Side-chain recognition between a nanobody and a UPF0235 protein

The target was the UPF0235 protein C15orf40 homolog-like protein from Endopterygota. All structures and binding effects described here were computed rather than measured.

Target sequence: MSKKAKSKSTQKEKEVVTKEEEGPITLNKSKNIIISVLAKPGAKQNAITGINSDGVGVQINAPPSEGEANTELVKYMASVLGLRKSDVTLDRGFKSRNKVLKIQGSITLEEVRRKLLNEIQNT

Starting nanobody (VHH) sequence: QLQLVESGGGLVQAGGSLRLSCTASGSTNGIGWFRQGPGKEREFVAVIFAFFGFTYYVDSVKGRFTISRDNAKNTLYLQMNSLKSEDTAVYYCAALNNFGPPANFYWGKGTRVTVSS

Co-folded model of the target and the binder:
């Protein structure tokens, strides 16, 4: 994996000026992929409704009960990412709309970002 | 009613450059570019967030495309360098929803980019 066709030294300068290491879909200090979620239960269907600096907006087809909403959130996000439910963990925010998911499956940060952004409703 | 108007598309030879612009009728928090190539589903290209902005790019455009914005003009830019034939698509500007029901994801009408070899 480390031996792609050619390693070029010059392509890294452009990434230094961007803040790709920040935002609601990023790595923590332990290099785990984390997703900051702004959850809204009680919806008629699961959807990713947007993204901003505070989080990924997710509406959830489950009652606003903590257990039901959290279970459905994990199930939905695993489905969007093509992962098993066991690969998606609710790390923080069990009683809050501001939740943090940890992603442990065989998936890259860039693929997580791509799948979530492409899932944004209105496509 | 937020309105988005894209411009700057056109025909360009492979290896060339174009700059796309998107003017918004009001303030946006997150805003970005998506594209739809012939026979393909619409895909994410680049997004930039609000005042202290961070950016995400799809892998295929990293190092070649740069997203930026001019908040005074409510204008989003996509600088596209080293264009390839697979970059041929209709490019859409999109304002990312602030999470209210109903979902308020706004799209422009698109601007066509054709990259000839």
């Amino acid at each position: 994996m480390s031996k792609k066709a050619k390693s070029k030294s010059t392509q890294k300068e452009k990434e230094v000026v961007t803040k790709e290491e920040e935002g609601p879909i990023t790595l923590n200090k332990s290099k785990n992929i984390i997703i900051s979620v702004l959850a809204k239960p009680g919806a008629k269907q699961n959807a990713i409704t947007g993204i901003n600096s505070d989080g990924v907006g997710v509406q959830i087809n489950a009652p606003p009960s903590e257990g039901e909403a959290n279970t459905e959130l994990v199930k939905y996000m695993a489905s969007v990412l093509g992962l098993r439910k066991s690969d998606v963990t609710l790390d923080r925010g069990f009683k809050s709309r501001n939740k943090v998911l940890k992603i442990q499956g065989s998936i890259t940060l860039e693929e997580v970002r791509r799948k979530l952004l492409n899932e944004i409703q209105n496509t | 009613q937020l309105q988005l108007v894209e411009s700057g598309g056109g025909l360009v030879q492979a290896g060339g450059s174009l700059r796309l612009s998107c003017t918004a009728s009001g303030s946006t928090n997150g805003i970005g570019w998506f594209r739809q190539g012939p026979g393909k589903e619409r895909e994410f290209v680049a997004v930039i967030f609000a005042f202290f902005g961070f950016t995400y790019y799809v892998d295929s455009v990293k190092g070649r495309f740069t997203i930026s914005r001019d908040n005074a003009k409510n204008t989003l830019y996509l600088q596209m360098n080293s264009l390839k034939s697979e970059d041929t698509a209709v490019y859409y500007c999109a304002a990312l929803n602030n999470f209210g029901p109903p979902a308020n994801f706004y799209w422009g009408k698109g601007t066509r980019v054709t990259v000839s070899s």

Numbering is sequential along each chain and follows no antibody scheme.

In the starting model, the binder lay against a target helix. Its framework residue Phe44 rested on target Arg114 and Leu117, while Leu96 and Phe105 of its CDR3 loop met target Ile120. In CDR2, Phe49 touched Ile51 on a target strand, and Phe54 covered the target loop residues Glu22, Gly23, Pro24 and Ser53. Just beyond CDR2, Tyr56 lay against target Ile25 and Arg113 and hydrogen-bonded to the Ile25 backbone. Binder Lys62 formed a salt bridge with target Glu20, whereas binder Asp59 sat near the like charge of target Glu110. This design was the first reference, meaning the best design so far, on which each trial was built and against which it was judged.

1. The substitutions L96F and F105V changed the two CDR3 residues that met target Ile120. So altered, the binder was predicted to bind more readily, and it became the reference. Both new residues kept that contact, Phe96 also reached target Gly50, and the pose shifted to bring binder Phe34 and Val47 onto target Leu117. Moving the aromatic bulk may have seated the binder better on the helix, though neither substitution was tested alone.

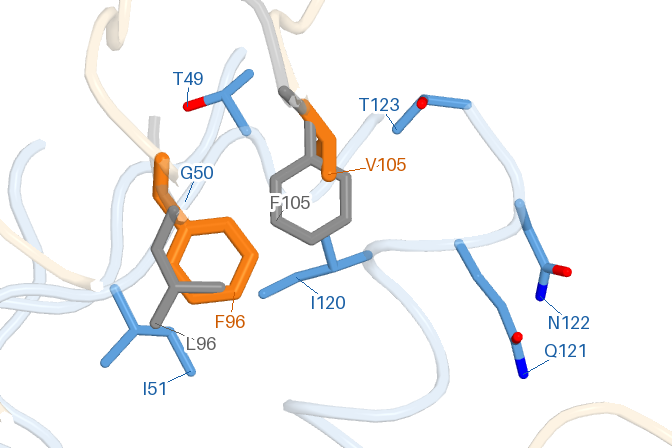
L96F and F105V near target Gly50, Ile51 and Ile120, with old side chains gray, new ones orange and target residues blue. Dashes in these pictures mark polar contacts in a single prediction; some don't hold up in repeat predictions, and the text doesn't count them.

2. F49L, F54Y and V105I were made together. Phe49 had touched target Ile51 and Asn52, Phe54 target Glu22 and Gly23, and Val105 target Ile120. Predicted binding came out far weaker than for the reference, which was kept. The variant could not be placed reliably on the target, so the loss could not be traced to any one contact.

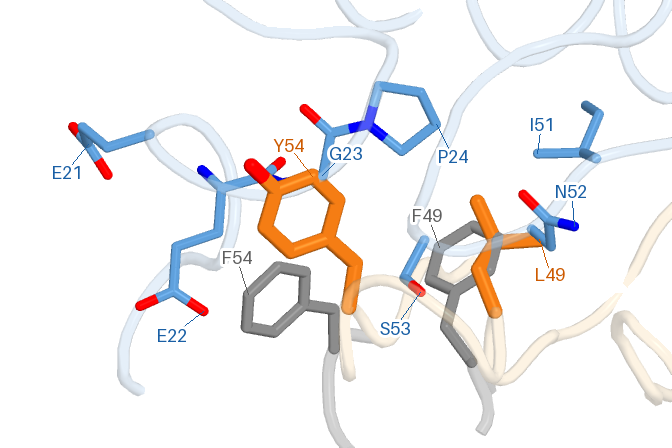
F49L and F54Y laid onto the earlier pose, near target Glu22, Gly23, Ile51 and Asn52.

3. Y56W, G100Y and A103I each added bulk. Tyr56 had hydrogen-bonded to the backbone of target Glu22 and Ile25 and lain against Ile25, Arg113 and Leu117; in CDR3, Gly100 and Ala103 had only grazed target Lys40 and Thr49, respectively. The variant was expected to underperform the reference by a wide margin and was dropped. No dependable pose emerged. Tryptophan lacks the tyrosine hydroxyl, a plausible cost, but crowding in CDR3 could also have contributed.

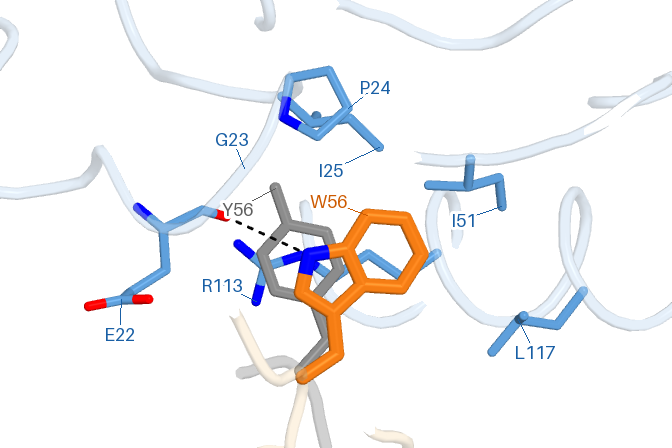
Y56W beside target Glu22, Ile25, Arg113 and Leu117.

4. F99V shrank a CDR3 side chain that had spread over Leu38, Gly50, Ile51, Asn52 and Gly57 on the target's strands. The modelled binder now bound more readily and became the reference. Val99 merely brushed target Thr49, so the contacts did not explain the gain. A compact side chain was perhaps easier for the loop to accommodate.

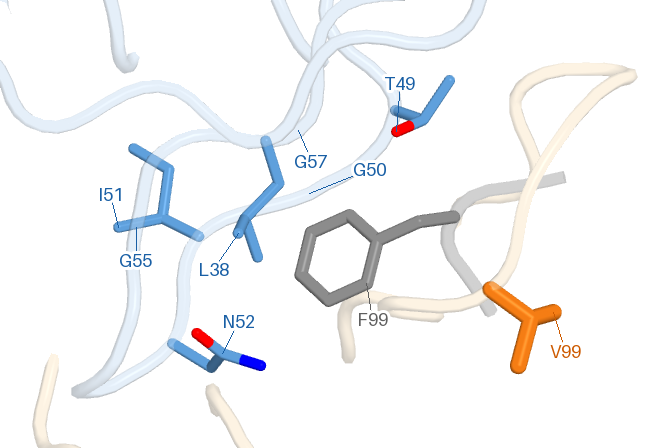
F99V near target Leu38, Thr49, Gly50, Ile51 and Asn52.

5. F54Q replaced the ring covering target Glu22, Gly23, Pro24 and Ser53 with a polar amide. With glutamine, computed binding was far weaker than for the reference, which stayed. No trustworthy complex was obtained. This lone substitution suggested that the target's glycine and proline, which offer a surface for close packing, favored a nonpolar partner.

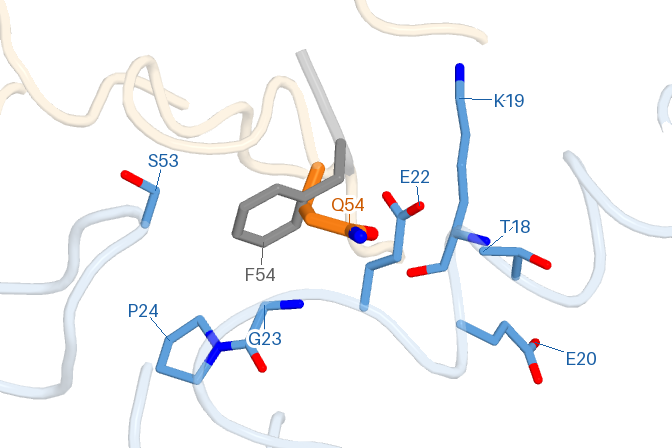
F54Q laid onto the earlier pose, beside target Glu22, Gly23, Pro24 and Ser53.

6. F49Y, F51I and Y56N altered CDR2 and its flank. Phe49 had rested on target Ile51 and Asn52, Phe51 had no consistent partner, and Tyr56 had bridged target Ile25 and the helix. The variant was predicted to fall far short of the reference and was set aside. Its position was uncertain. Asparagine was probably too short to replace tyrosine, although the other substitutions confounded that reading.

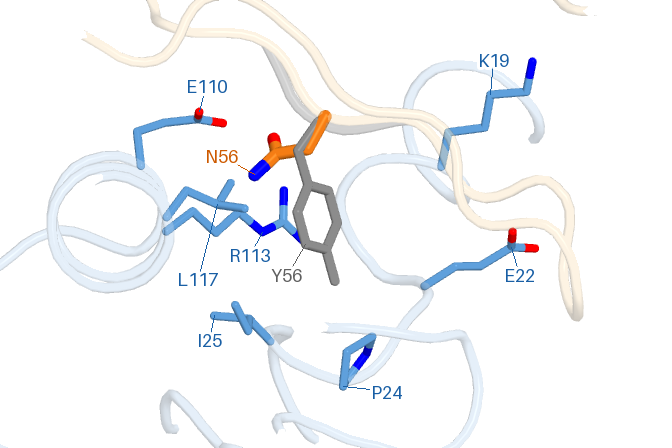
Y56N laid onto the earlier pose, near target Glu22, Ile25 and Arg113.

7. Y56H alone put a smaller, more polar ring where tyrosine had bonded to the backbone of target Glu22 and Ile25. Carrying histidine, the binder was predicted to bind far less readily, and the reference stood. There was no reliable pose. Aromatic character was apparently insufficient without the reach or hydroxyl of tyrosine.

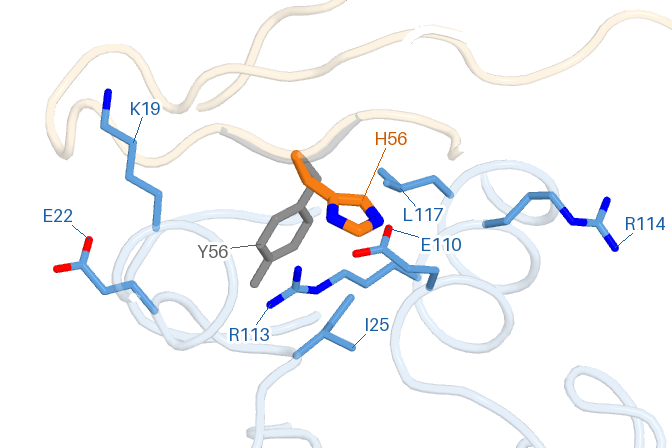
Y56H laid onto the earlier pose, near target Glu22, Ile25, Arg113 and Leu117.

8. N98F placed a ring at a CDR3 position that had no lasting contact with the target. Modelled binding came out far weaker than for the reference, and asparagine was retained. Phe98 did settle on target Gly50 and Asn52, but binder Phe34, Val58 and Pro101 lost their respective contacts with target Gln121, Arg114 and Lys40. The local gain seemed to come at the expense of the wider fit.

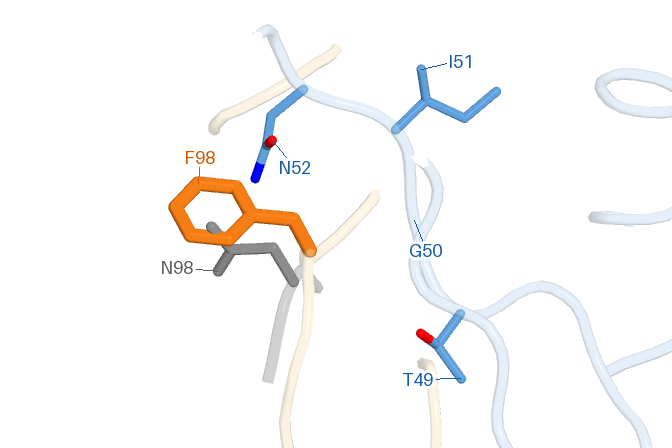
N98F beside target Gly50, Ile51 and Asn52.

9. F96R exchanged the ring lying on target Ile120 for a flexible, positively charged side chain. With arginine included, the binder was expected to trail the reference badly, and it was discarded. No convincing pose was found. A likely reason was the cost of stripping water from a charge beside isoleucine, which offers no compensating polar interaction.

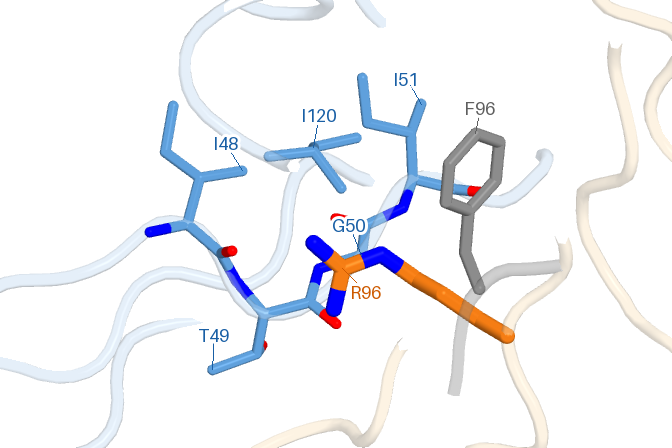
F96R laid onto the earlier pose, near target Gly50, Ile51 and Ile120.

10. Y56F removed the hydroxyl from the residue bonded to target Glu22 and Ile25, while N97D charged a CDR3 position with no regular partner. The binder was now predicted to bind far less readily, leaving the reference unchanged. Its placement was unresolved. Lost hydrogen bonds would fit the other results at position 56, but the aspartate could not be excluded as a cause.

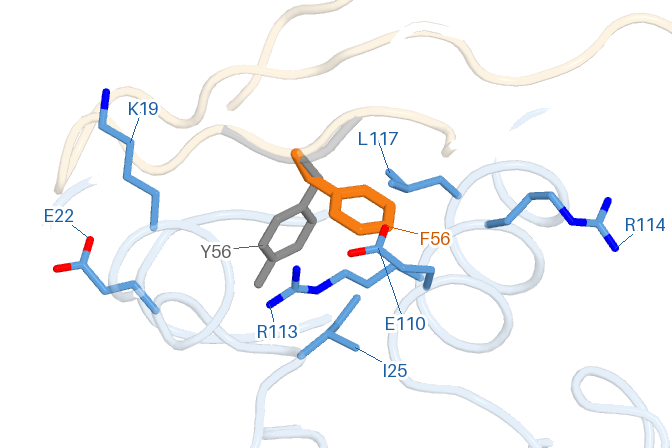
Y56F laid onto the earlier pose, near target Glu22, Ile25 and Arg113.

11. F52D and F54I removed two CDR2 rings. Both had touched target Ser53, and Phe54 had also covered target Glu22 through Pro24. Computed binding was far weaker than for the reference, and the pair was rejected. Without a secure pose, the effect of a new charge at 52 could not be separated from that of a new shape at 54.

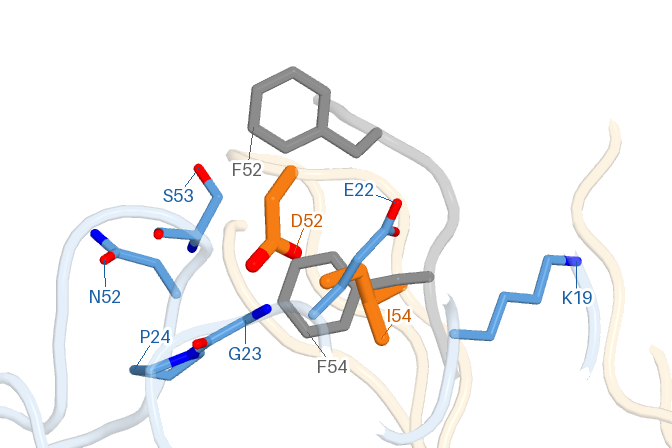
F52D and F54I laid onto the earlier pose, near target Glu22, Pro24 and Ser53.

12. V47I enlarged a framework residue resting on target Leu117, and N98R lengthened and charged a side chain that had no steady contact. The variant was predicted to underperform the reference greatly and was not kept. It had no well-defined pose. Either crowding against the helix or bulk at position 98, as with phenylalanine, might have been responsible.

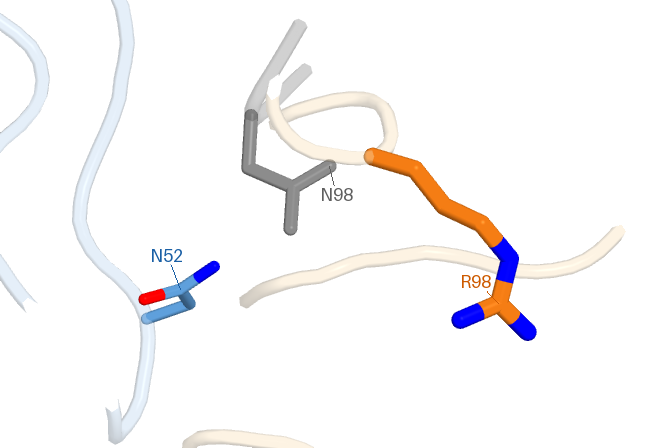
N98R laid onto the earlier pose, near target Asn52.

13. F54Y, N97Q and P101D came together. Phe54 had covered the target loops around Gly23 and Ser53, Asn97 had lacked a stable partner, and Pro101 in CDR3 had touched target Lys40 and Gln59. The modelled binder bound far less readily, so the reference held. No pose could be trusted. Both variants bearing Tyr54 had fared poorly, hinting that its hydroxyl was unwelcome, but neither isolated it.

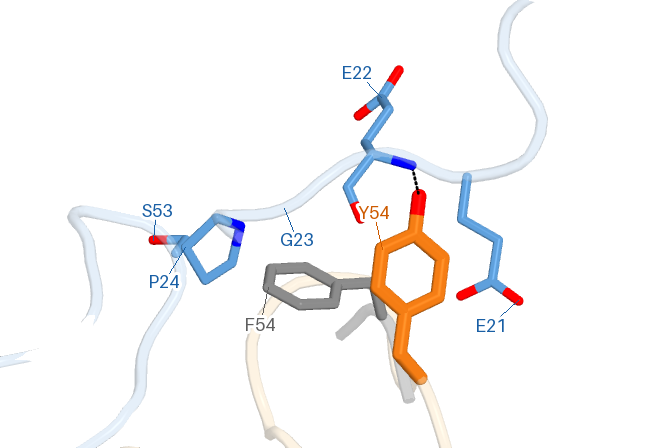
F54Y beside target Glu22, Gly23, Pro24 and Ser53.

14. F49L was combined with A103G and N104K in CDR3. Phe49 had lain on target Ile51 and Asn52, and Ala103 on target Thr49 and Thr123, while Asn104 had skimmed Thr49. Predicted binding came out stronger than for the reference, and all three were carried forward. Leu49 kept both partners, added target Pro24 and formed a main-chain hydrogen bond with the backbone of target Ser53. Gly103 and Lys104 only grazed Thr49. Binder Phe34 and Arg42 lost interactions with target Gln121, and Phe54 left Pro24. Leucine may have fitted better between the target's loop and strand, although its presence in trial 2 showed that the accompanying substitutions or background mattered.

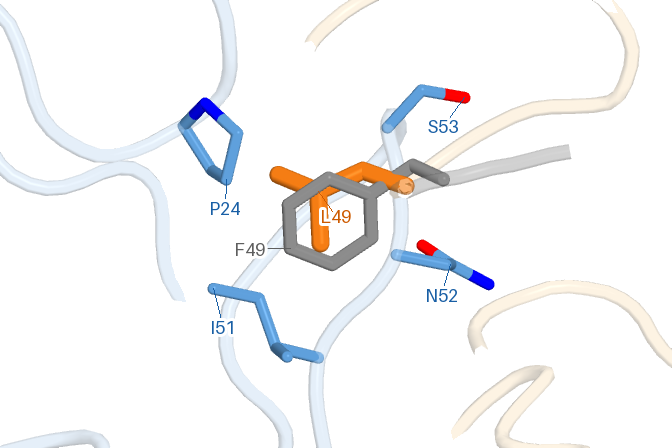
F49L among target Pro24, Ile51, Asn52 and Ser53.

15. A50G, F54I and P102G trimmed both loops. Ala50 had brushed target Ser53, Phe54 had covered target Glu22, Gly23 and Ser53, and Pro102 had leaned on target Lys40. The variant was expected to outbind the reference and replaced it. Ile54 held Glu22 and Gly23, the glycines made only glancing contact, and Tyr56 gained target Pro24, while Leu49 lost its hydrogen bond. Unlike in trial 11, isoleucine was accommodated, possibly because Phe52 remained or because Leu49 now covered Pro24.

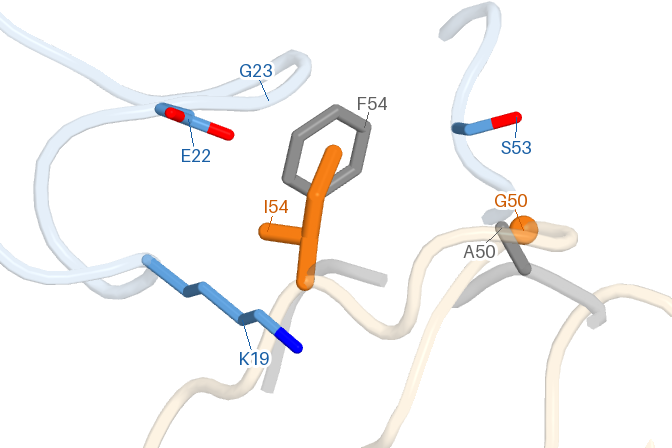
A50G and F54I near target Glu22, Gly23 and Ser53.

16. I54L, Y56F and P101E were introduced together. Ile54 had touched target Glu22 and Gly23; Tyr56 had made its backbone hydrogen bonds while resting on target Pro24, Ile25 and Arg113; Pro101 had skimmed target Lys40 and Arg97. The binder was predicted to bind far less readily, and the reference was kept. Phe56 retained only Arg113, Leu54 scarcely reached Gly23 and Pro24, and Glu101 grazed Arg97. The loosened hold around target residues 22 to 25 probably outweighed a new hydrogen bond between binder Glu41 and target Gln121.

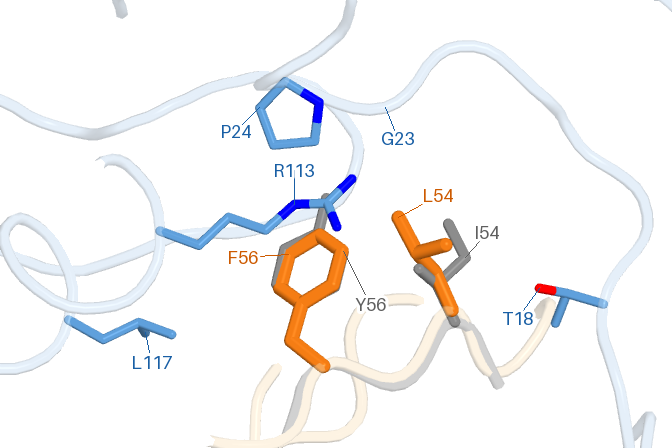
I54L and Y56F, with the old binder laid onto the new pose, near target Gly23, Pro24 and Arg113.

17. P101N replaced the proline that lightly touched target Lys40 and Arg97. With asparagine, computed binding came out stronger than for the reference, and the substitution was kept. Asn101 only brushed Lys40, so direct contacts offered little explanation. Releasing the backbone constraint of proline may have let CDR3 settle more comfortably.

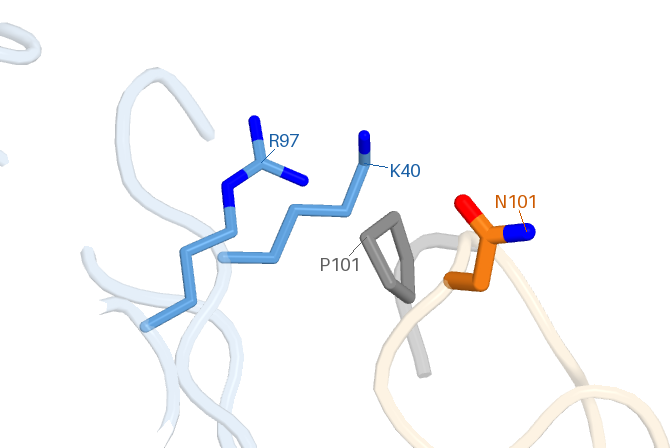
P101N near target Lys40 and Arg97.

The design from trial 17 was the best overall, with a confidently modelled interface and far better predicted binding than the start. It carried F49L, A50G, F54I, L96F, F99V, P101N, P102G, A103G, N104K and F105V.

Final sequence: QLQLVESGGGLVQAGGSLRLSCTASGSTNGIGWFRQGPGKEREFVAVILGFFGITYYVDSVKGRFTISRDNAKNTLYLQMNSLKSEDTAVYYCAAFNNVGNGGKVYWGKGTRVTVSS

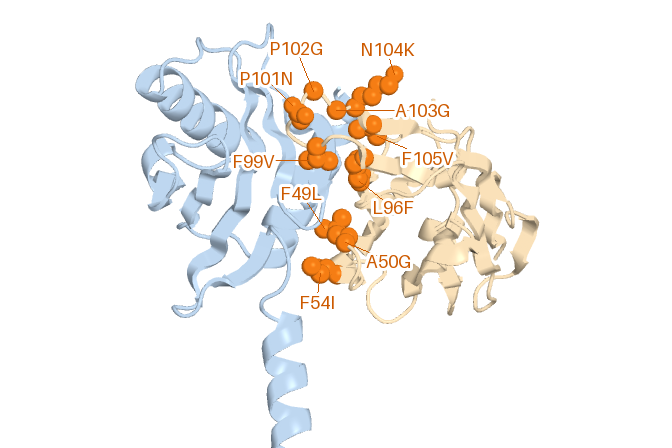
The final complex, with the target pale blue, the binder pale orange and side chains that differ from the start as orange spheres.

For this target, the predictions favored a largely nonpolar binding face anchored by binder Tyr56, which hydrogen-bonded to the backbone of target Glu22 and Ile25 and lay against Pro24, Ile25 and Arg113. Every variant lacking this tyrosine fared far worse, though only histidine was tried alone. Nearby, the favored design used aliphatic side chains, with Ile54 on target Glu22 and Gly23, and Leu49 on target Pro24 and Ile51 through Ser53. In CDR3, aromatic Phe96 and compact Val105 shared target Ile120, and the small Val99 ultimately rested on target Leu38 and Gly50 through Asn52.

Binder Phe44, Val47 and Val58 covered Arg114 and Leu117 on the target helix. Polar support included hydrogen bonds from binder Asn29 to target Ser53 and a salt bridge from binder Lys62 to target Glu110, although neither position was varied.

The predictions also favored asparagine over proline at binder position 101 and accepted glycines at 50, 102 and 103 in combination with other substitutions. They argued against replacing Tyr56, and against a polar side chain at 54, a positive charge at 96 or bulk at 98, where added local contact came with losses across the interface.